# Mutating a nanobody against a GCN5 family acetyltransferase

The target is a GCN5 family acetyltransferase from Bacillota, or possibly one domain of it. The site spans a helical surface and neighboring strands and loops, with a mix of charged, polar and hydrophobic side chains.

Target sequence: MILETPRLILRKISTGDYQGISRILQDAEVMYAWGHAFSDQEVTAWINENIMRYERDGYSYWAVIEKSSGQLIGVCGIIAESADNEDYVGIGYIFNKAFWHQGLAFESANACKSYALHTLKIPELTAQIIPENFSSRNLAEKLDMSVMKQFNRLYRGKLVPHILYGCSK

The binder is a nanobody (VHH) of 118 residues.

Starting sequence: EVQLVESGGGLVQPGGSLRLSCTASGMILSNNSMGWYRQAPGNQRELAATINSKGYSVYADSVKGRFTISRDKNTVYLQMNSLKPEDTAVYYCHLTEWRGNTPIEIYWGQGTQVTVSS

Backbone model:
């Protein structure tokens, strides 16, 4: 167990989570903001990358478990990533659509923010969000994050605009 | 387009060694990982070993201590020692390009047969 909230447990992802994670990452509606739903091989690669990052960084995406059902309902975590040739530590979350609009994404993301800033002593937490992802932009604002800059990211041959949000302690 | 050129492999007796190599060419994002997945007949493709561009490596439990992955820029090597019959598989070189921890593209080699048999 990494984090606990009133309704949620956040824990490390393992290879045994493949089926639960696939139900989320292979849903095209959920993955709209990522540009594509993941193939079987991409889900496997994503899981292994997170497991490697636990050793390298001490954090990455965690499995979000609903306490009442024991079900894996999302992933949320703290991610090292670059933007515009600079290194950042960001927050990310992806939830099963059946669990949207229940405050669960905020509950998990807010816990991750507190853990990053106060326990891990990360000086600045960021989020990289496409402009059309209004729900994630609203969540970033609810987390008291503000726009730091805008940039473009190459994605499968296309330049995709992104907004960099940030906050600090 | 990224292309992967594989070499190595073959038939070896139990306890023997093999060395695989894979070279990537083309326009490659700096945030990437390379390595091998393997697939035995009737099984799904599984990770054997991977190494990112900064030298961090991950091994499947079944190969830890016997396999060593290393990397020189866009060429990766897999030293396979103390080979067992259960290591018999087609070994696929892969390169994954990342944005953060999101896979952007995965490229695969054609596969290299490794057979461990007496």
């Amino acid at each position: 167990m990494i984090l606990e909230t009133p309704r949620l447990i956040l824990r490390k992802i393992s290879t045994g989570d493949y089926q639960g994670i696939s139900r989320i990452l292979q849903d095209a509606e959920v993955m709209y903001a990522w540009g594509h739903a993941f193939s079987d091989q991409e889900v496997t690669a994503w899981i292994n990358e997170n497991i490697m990052r636990y050793e390298r960084d001490g954090y990455s995406y965690w499995a979000v478990i609903e306490k009442s059902s024991g079900q894996l309902i999302g992933v949320c975590g703290i991610i090292a990533e670059s933007a515009d040739n600079e290194d950042y530590v960001g927050i990310g979350y992806i939830f099963n659509k059946a669990f949207w609009h229940q405050g669960l994404a905020f509950e998990s993301a807010n816990a991750c923010k507190s853990y990053a800033l106060h326990t891990l002593k990360i000086p600045e937490l960021t989020a990289q969000i496409i402009p059309e992802n209004f729900s994630s932009r609203n969540l970033a604002e609810k987390l008291d994050m503000s726009v730091m800059k805008q940039f473009n990211r190459l994605y499968r041959g296309k330049l995709v605009p992104h907004i960099l949000y940030g906050c600090s302690k | 387009e990224v292309q992967l050129v594989e070499s190595g492999g073959g038939l070896v007796q139990p306890g023997g060694s093999l060395r695989l190599s894979c070279t990537a060419s083309g326009m490659i994002l700096s945030n990437n990982s390379m390595g091998w997945y393997r697939q035995a007949p009737g099984n799904q493709r599984e990770l054997a070993a991977t190494i990112n561009s900064k030298g961090y490596s991950v091994y499947a439990d079944s190969v830890k201590g016997r396999f060593t992955i290393s990397r020189d820029k866009n060429t990766v090597y897999l030293q396979m020692n103390s080979l067992k019959p259960e290591d018999t598989a087609v070994y696929y070189c892969h390169l994954t390009e990342w944005r953060g921890n999101t896979p952007i593209e995965i490229y695969w080699g054609q596969g290299t047969q490794v057979t461990v048999s007496s």

Numbering runs sequentially along each chain, without an antibody scheme. All structures and outcomes here come from computation, and none has been measured. Each mutant is built from and compared with the baseline, the best design so far.

## Y56L/R99L

Binder Y56 in CDR2 rests against target R56, and binder R99 in CDR3 lies against the like-charged target R153. Would you call Y56L/R99L a stronger or weaker binder?

Result: Weaker, by prediction.

L56 touches target M52 and R56, and L99 still meets target R153. The charge clash is gone, so the contacts offer no clear explanation.

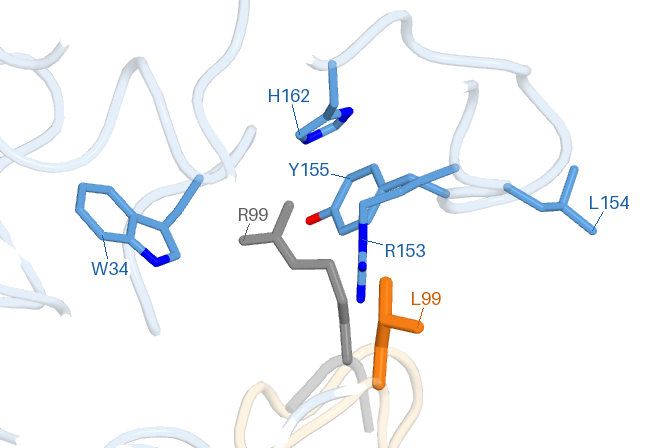
R99L near target R153 and Y155, with the old side chain gray, the new one orange and target residues blue. The close-ups each come from a single predicted structure, whose polar contacts are dashed; some don't hold up in repeat predictions, and the text doesn't count them.

## G100L/P103T

In CDR3, the backbone of G100 hydrogen-bonds to target R53, while P103 nestles against target F38, E42 and W46. Can you order G100L/P103T without worrying about losing binding?

Result: No, predicted binding drops sharply.

No reliable pose emerges. Glycine and proline both shape loops, so the pair of mutations may distort CDR3.

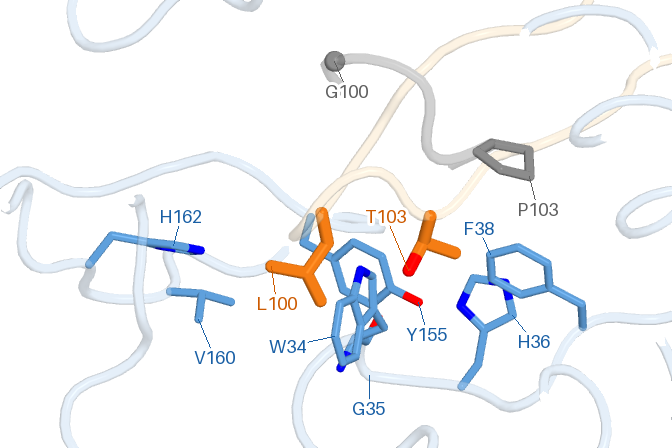
G100L/P103T laid onto the earlier pose, near target W34, H36 and F38.

## R99G/I104L

Binder R99 meets target R153. Binder I104 touches target Y155, and its backbone hydrogen-bonds to target R156. Does R99G/I104L bind more tightly or more loosely than the baseline?

Result: Neither; it is predicted to bind about as well.

L104 keeps both interactions, while G99 only grazes target R153. The arginine appears dispensable, but the baseline stays.

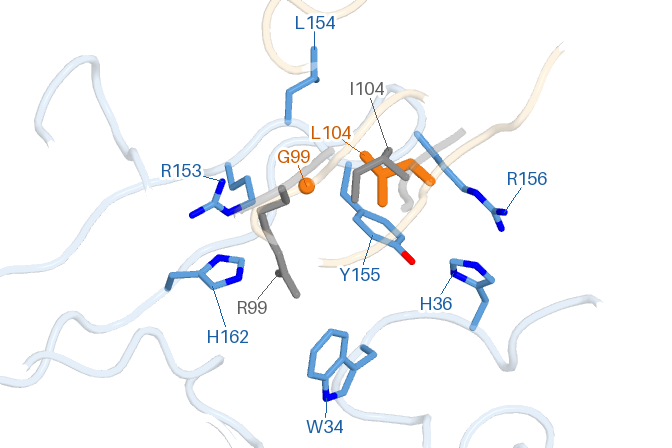
R99G/I104L beside target R153, Y155 and R156.

## W98R

W98 in CDR3 lies across target A45, W46 and E49. What does W98R do to binding strength?

Result: Predicted binding strength decreases.

The pose shifts. R98 hydrogen-bonds to target N50 and touches target Y61, but sits near the positive target R53. Binder G100 and N101 lose hydrogen bonds, despite new packing elsewhere. A broad aromatic ring probably suits this patch better than a positive charge.

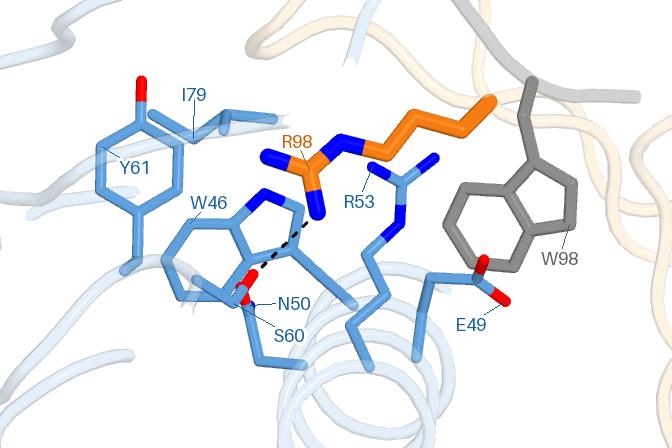
W98R among target W46, N50, R53 and Y61.

## W98K/I106Y

Binder W98 covers target A45, W46 and E49, and I106 in CDR3 leans on target Q41 and E42. Would W98K/I106Y hurt the binder's grip?

Result: Yes, it is expected to weaken binding greatly.

The binder cannot be placed with confidence. This fits W98R, which also trades the ring for a positive charge, though the bulky tyrosine may contribute.

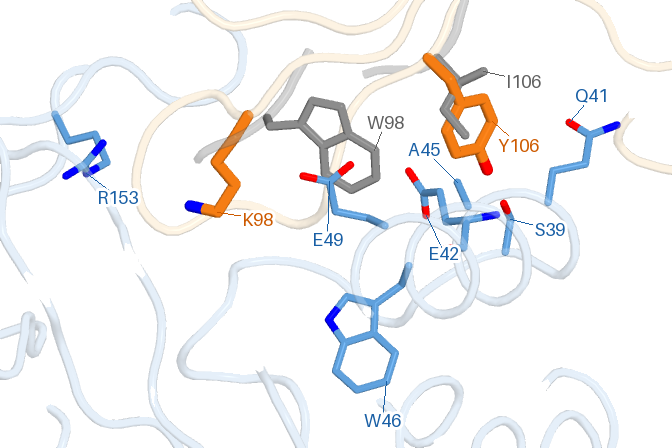
W98K/I106Y laid onto the earlier pose, near target Q41, E42, W46 and E49.

## Y56D/V58L

In CDR2, Y56 touches target R56 and V58 touches target M52. Is binding preserved, improved or reduced after Y56D/V58L?

Result: Improved, in the prediction. This becomes the baseline.

D56 forms a salt bridge with target R56 and also touches target M52. The longer L58 reaches target N48, I51 and M52. Charge pairing and broader packing plausibly both help, but this mutant cannot separate them.

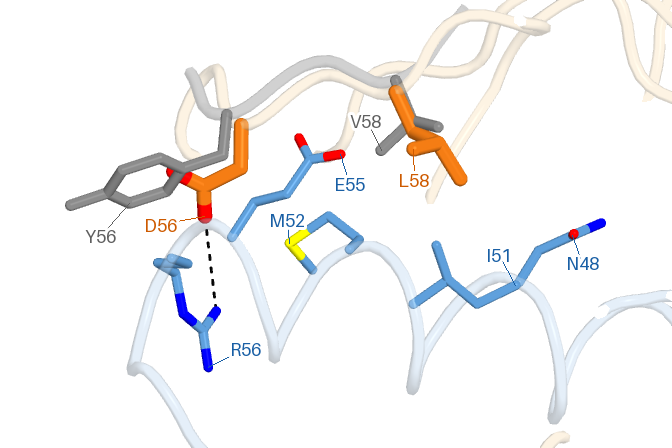
Y56D/V58L against target N48, I51, M52 and R56.

## L58E/P103S

Binder L58 covers target N48, I51 and M52, and binder P103 sits against target F38 and E42. Would L58E/P103S make a stronger or weaker binder?

Result: Much weaker, by prediction.

There is no trustworthy pose to inspect. Glutamate may be a poor match for a largely greasy patch, and serine may loosen a loop that proline holds in shape.

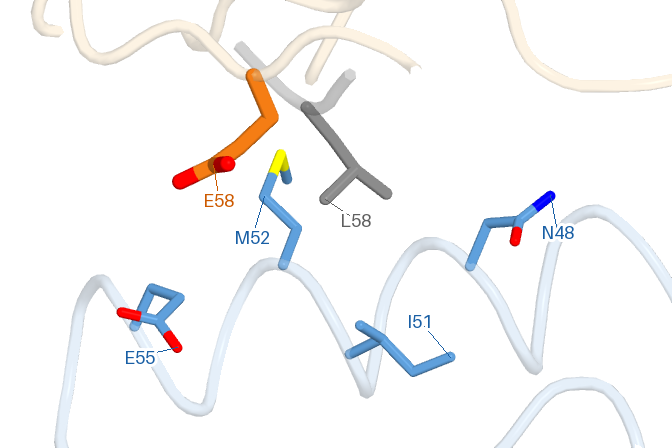
L58E near target N48, I51 and M52.

## T102D/I106L

T102 in CDR3 touches target W34 and F38, and binder I106 meets target Q41 and E42. Can you order T102D/I106L without risking binding?

Result: No, binding is expected to drop.

D102 loses target F38, and L106 only brushes target E42. Binder S33 gains a hydrogen bond to target E49, apparently too little to offset the thinner packing.

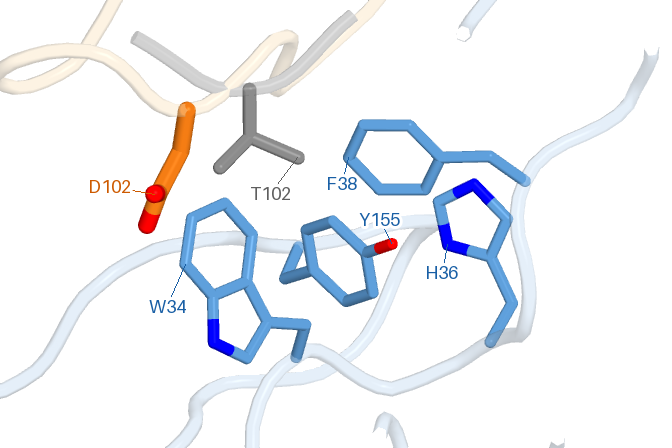
T102D beside target W34 and F38.

## L58Y/R99Y

Binder L58 contacts target N48, I51 and M52. In this baseline, binder R99 touches target R153 and hydrogen-bonds to the backbone of target L154. Does L58Y/R99Y bind more tightly or more loosely?

Result: Neither; computed binding is comparable, and the baseline stays.

Y58 loses target N48. Y99 lies against target R153, Y155 and H162, hydrogen-bonding to the last, and binder K64 gains a salt bridge with target E55. Extra contacts do not guarantee a better prediction.

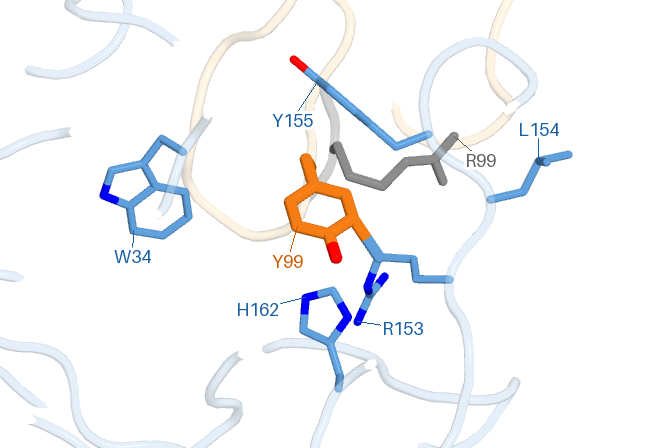
R99Y among target R153, Y155 and H162.

## R99E

Binder R99 still lies against target R153 and bonds to the backbone of target L154. What is the impact of reversing its charge with R99E?

Result: Predicted binding strength increases greatly. R99E joins the baseline.

E99 rests against target L154 and Y155, and binder N52 gains a hydrogen bond to target E49. Mutants carrying leucine, glycine or tyrosine here bring no gain, though each has a second mutation. The negative charge itself may therefore help near target R153, although no salt bridge appears.

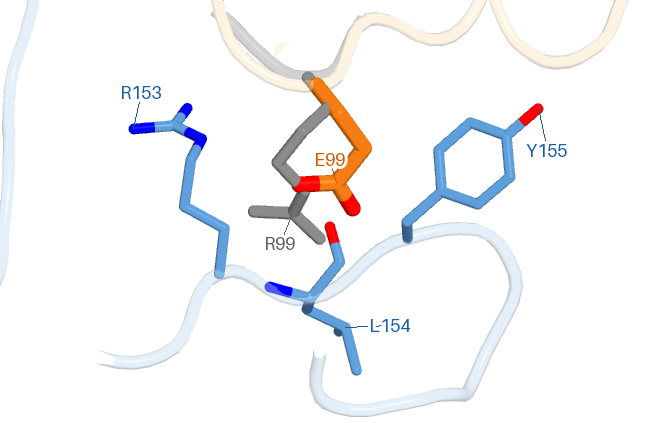
R99E beside target R153, L154 and Y155.

## S33T/G100N

S33 in CDR1 has no consistent target contact, and binder G100 now only skims target R53 and R153. Would S33T/G100N hurt the binder's grip?

Result: No, it is predicted to improve it. Both mutations carry forward.

T33 hydrogen-bonds to target E49. N100 touches target E81 and hydrogen-bonds to target S82 and Q128. Binder N101 gains a bond to target R53, while binder Y37 and E99 lose some packing. Giving two underused positions polar partners probably outweighs those losses.

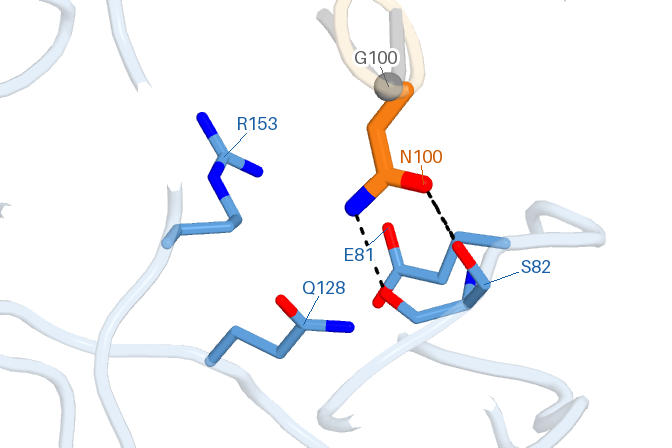
G100N near target E81, S82 and Q128.

## N52T/I106M

N52 in CDR2 hydrogen-bonds to target E49, and binder I106 rests on target Q41 and E42. Is binding preserved, improved or reduced after N52T/I106M?

Result: Reduced, in the prediction.

M106 keeps those partners and adds target A45, but T52 hardly reaches target E49, and binder T33 loses its bond there too. The broken polar network is the likelier cause, though neither mutation is tested alone.

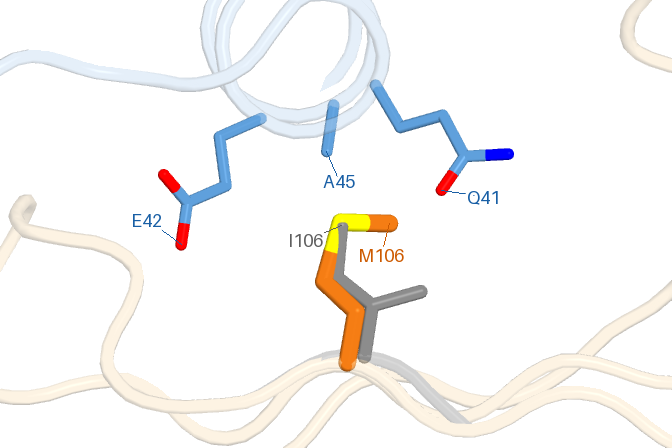
I106M against target Q41, E42 and A45.

## I51V/L58F

In CDR2, the binder's I51 grazes target M52, while L58 covers target N48, M52 and the target's own I51. Would you call I51V/L58F stronger or weaker?

Result: Weaker, as modelled.

V51 makes no lasting contact, and F58 trades target N48 for E55. Binder framework residues Y37 and L47 gain packing, but binder T33 and N52 lose their bonds to target E49. The larger ring or the smaller valine may change how CDR2 sits.

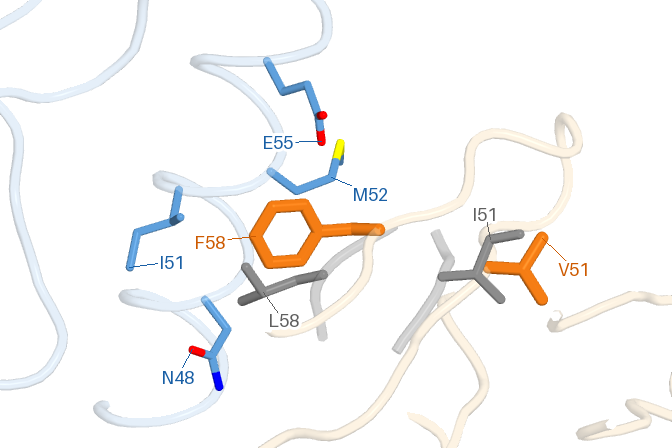
Binder I51V/L58F near target I51, M52 and E55.

## T96I/T102M

In CDR3, T96 just brushes target A45, and T102 leans on target F38. Can you order T96I/T102M without worrying about binding?

Result: Yes, binding is predicted to hold steady. The baseline stays.

I96 settles against target A45, and M102 reaches target W34 as well as F38. Binder P103 loses its backbone hydrogen bond to target H36, which may cancel the added packing.

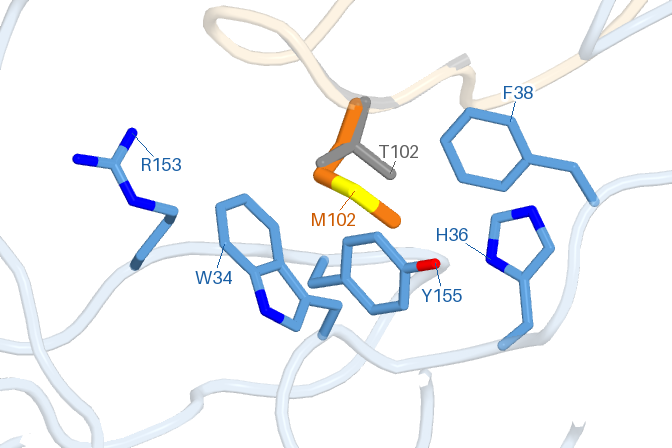
T102M beside target W34, H36 and F38.

## D56F

Binder D56 touches target M52 and forms a salt bridge with target R56. Does D56F bind more tightly or more loosely than the baseline?

Result: More loosely, the prediction says.

F56 still touches target R56 but cannot pair with its charge, and binder T33 and N52 lose their bonds to target E49. The aspartate seems to anchor this region in a way a ring cannot.

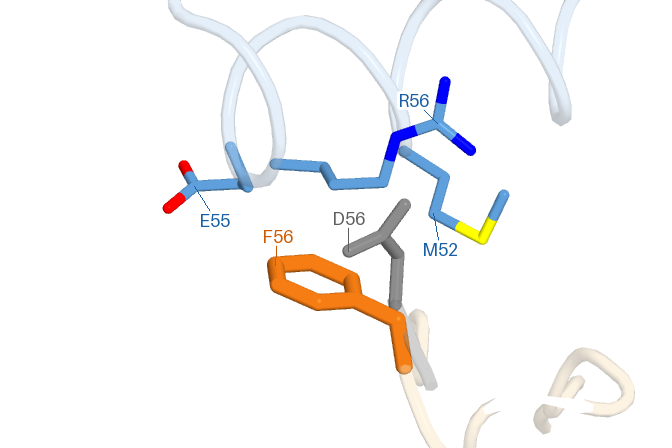
D56F near target M52, E55 and R56.

## P103Q

Binder P103 sits against target F38 and E42, with a backbone hydrogen bond to target H36. How does P103Q affect binding strength?

Result: Predicted binding strength falls steeply.

Q103 lies against target Y155 instead, and binder I104 takes up target F38. Binder N52 and N100 lose hydrogen bonds to target E49 and S82, respectively. Proline probably organizes CDR3, consistent with the large predicted losses in the mutants carrying threonine or serine here.

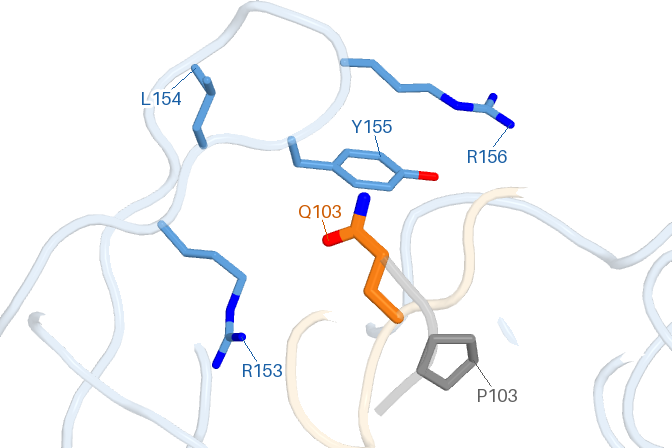
P103Q near target R153, Y155 and R156, with the old binder laid onto the new pose.

## D56L

Binder D56 lies against target M52 and R56, pairing with the arginine's charge. Would D56L, similar in shape but uncharged, hurt the binder's grip?

Result: Yes, it is expected to weaken binding.

L56 touches both residues, but the salt bridge is gone and binder K54 loses contact with target R56. Together with D56F, this suggests that packing alone cannot replace the charge.

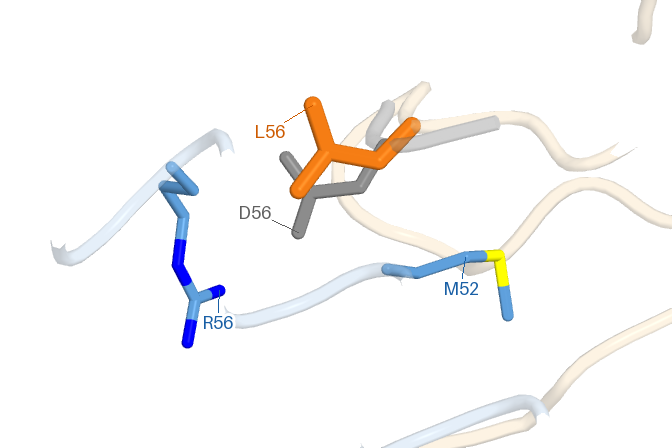
D56L beside target M52 and R56.

## The final design

The best design is S33T/Y56D/V58L/R99E/G100N. It is predicted to bind far better than the start, with a confidently modelled interface.

Final sequence: EVQLVESGGGLVQPGGSLRLSCTASGMILSNNTMGWYRQAPGNQRELAATINSKGDSLYADSVKGRFTISRDKNTVYLQMNSLKPEDTAVYYCHLTEWENNTPIEIYWGQGTQVTVSS

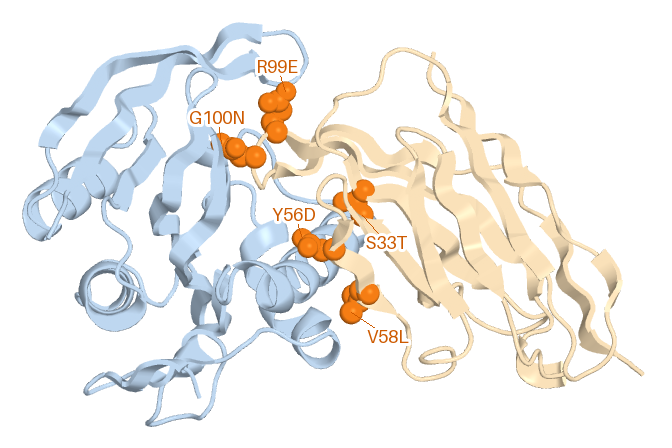
The whole final complex, with the target pale blue, the binder pale orange and side chains that differ from the start as orange spheres.

## What this target wants from a binder

Along the target's helical surface, the predictions favor aspartate at binder position 56 to pair with target R56, leucine at 58 to cover target I51 and M52, and tryptophan at 98 across target A45, W46 and E49. Small polar side chains, binder T33 and N52, supply hydrogen bonds to target E49.

Further along CDR3, they favor glutamate at 99, asparagine at 100 to reach target S82 and Q128, and especially proline at 103. Binder N101, I104 and I106, with framework Y37 and W108, extend the interface. Larger hydrophobic residues at 96 and 102, or leucine at 104, appear tolerated without gain.

The predictions argue against replacing binder P103, putting a positive charge at 98, or swapping D56 for a hydrophobic residue. With less certainty, since the evidence comes from paired mutations, they also disfavor acids at 58 and 102, and threonine at 52.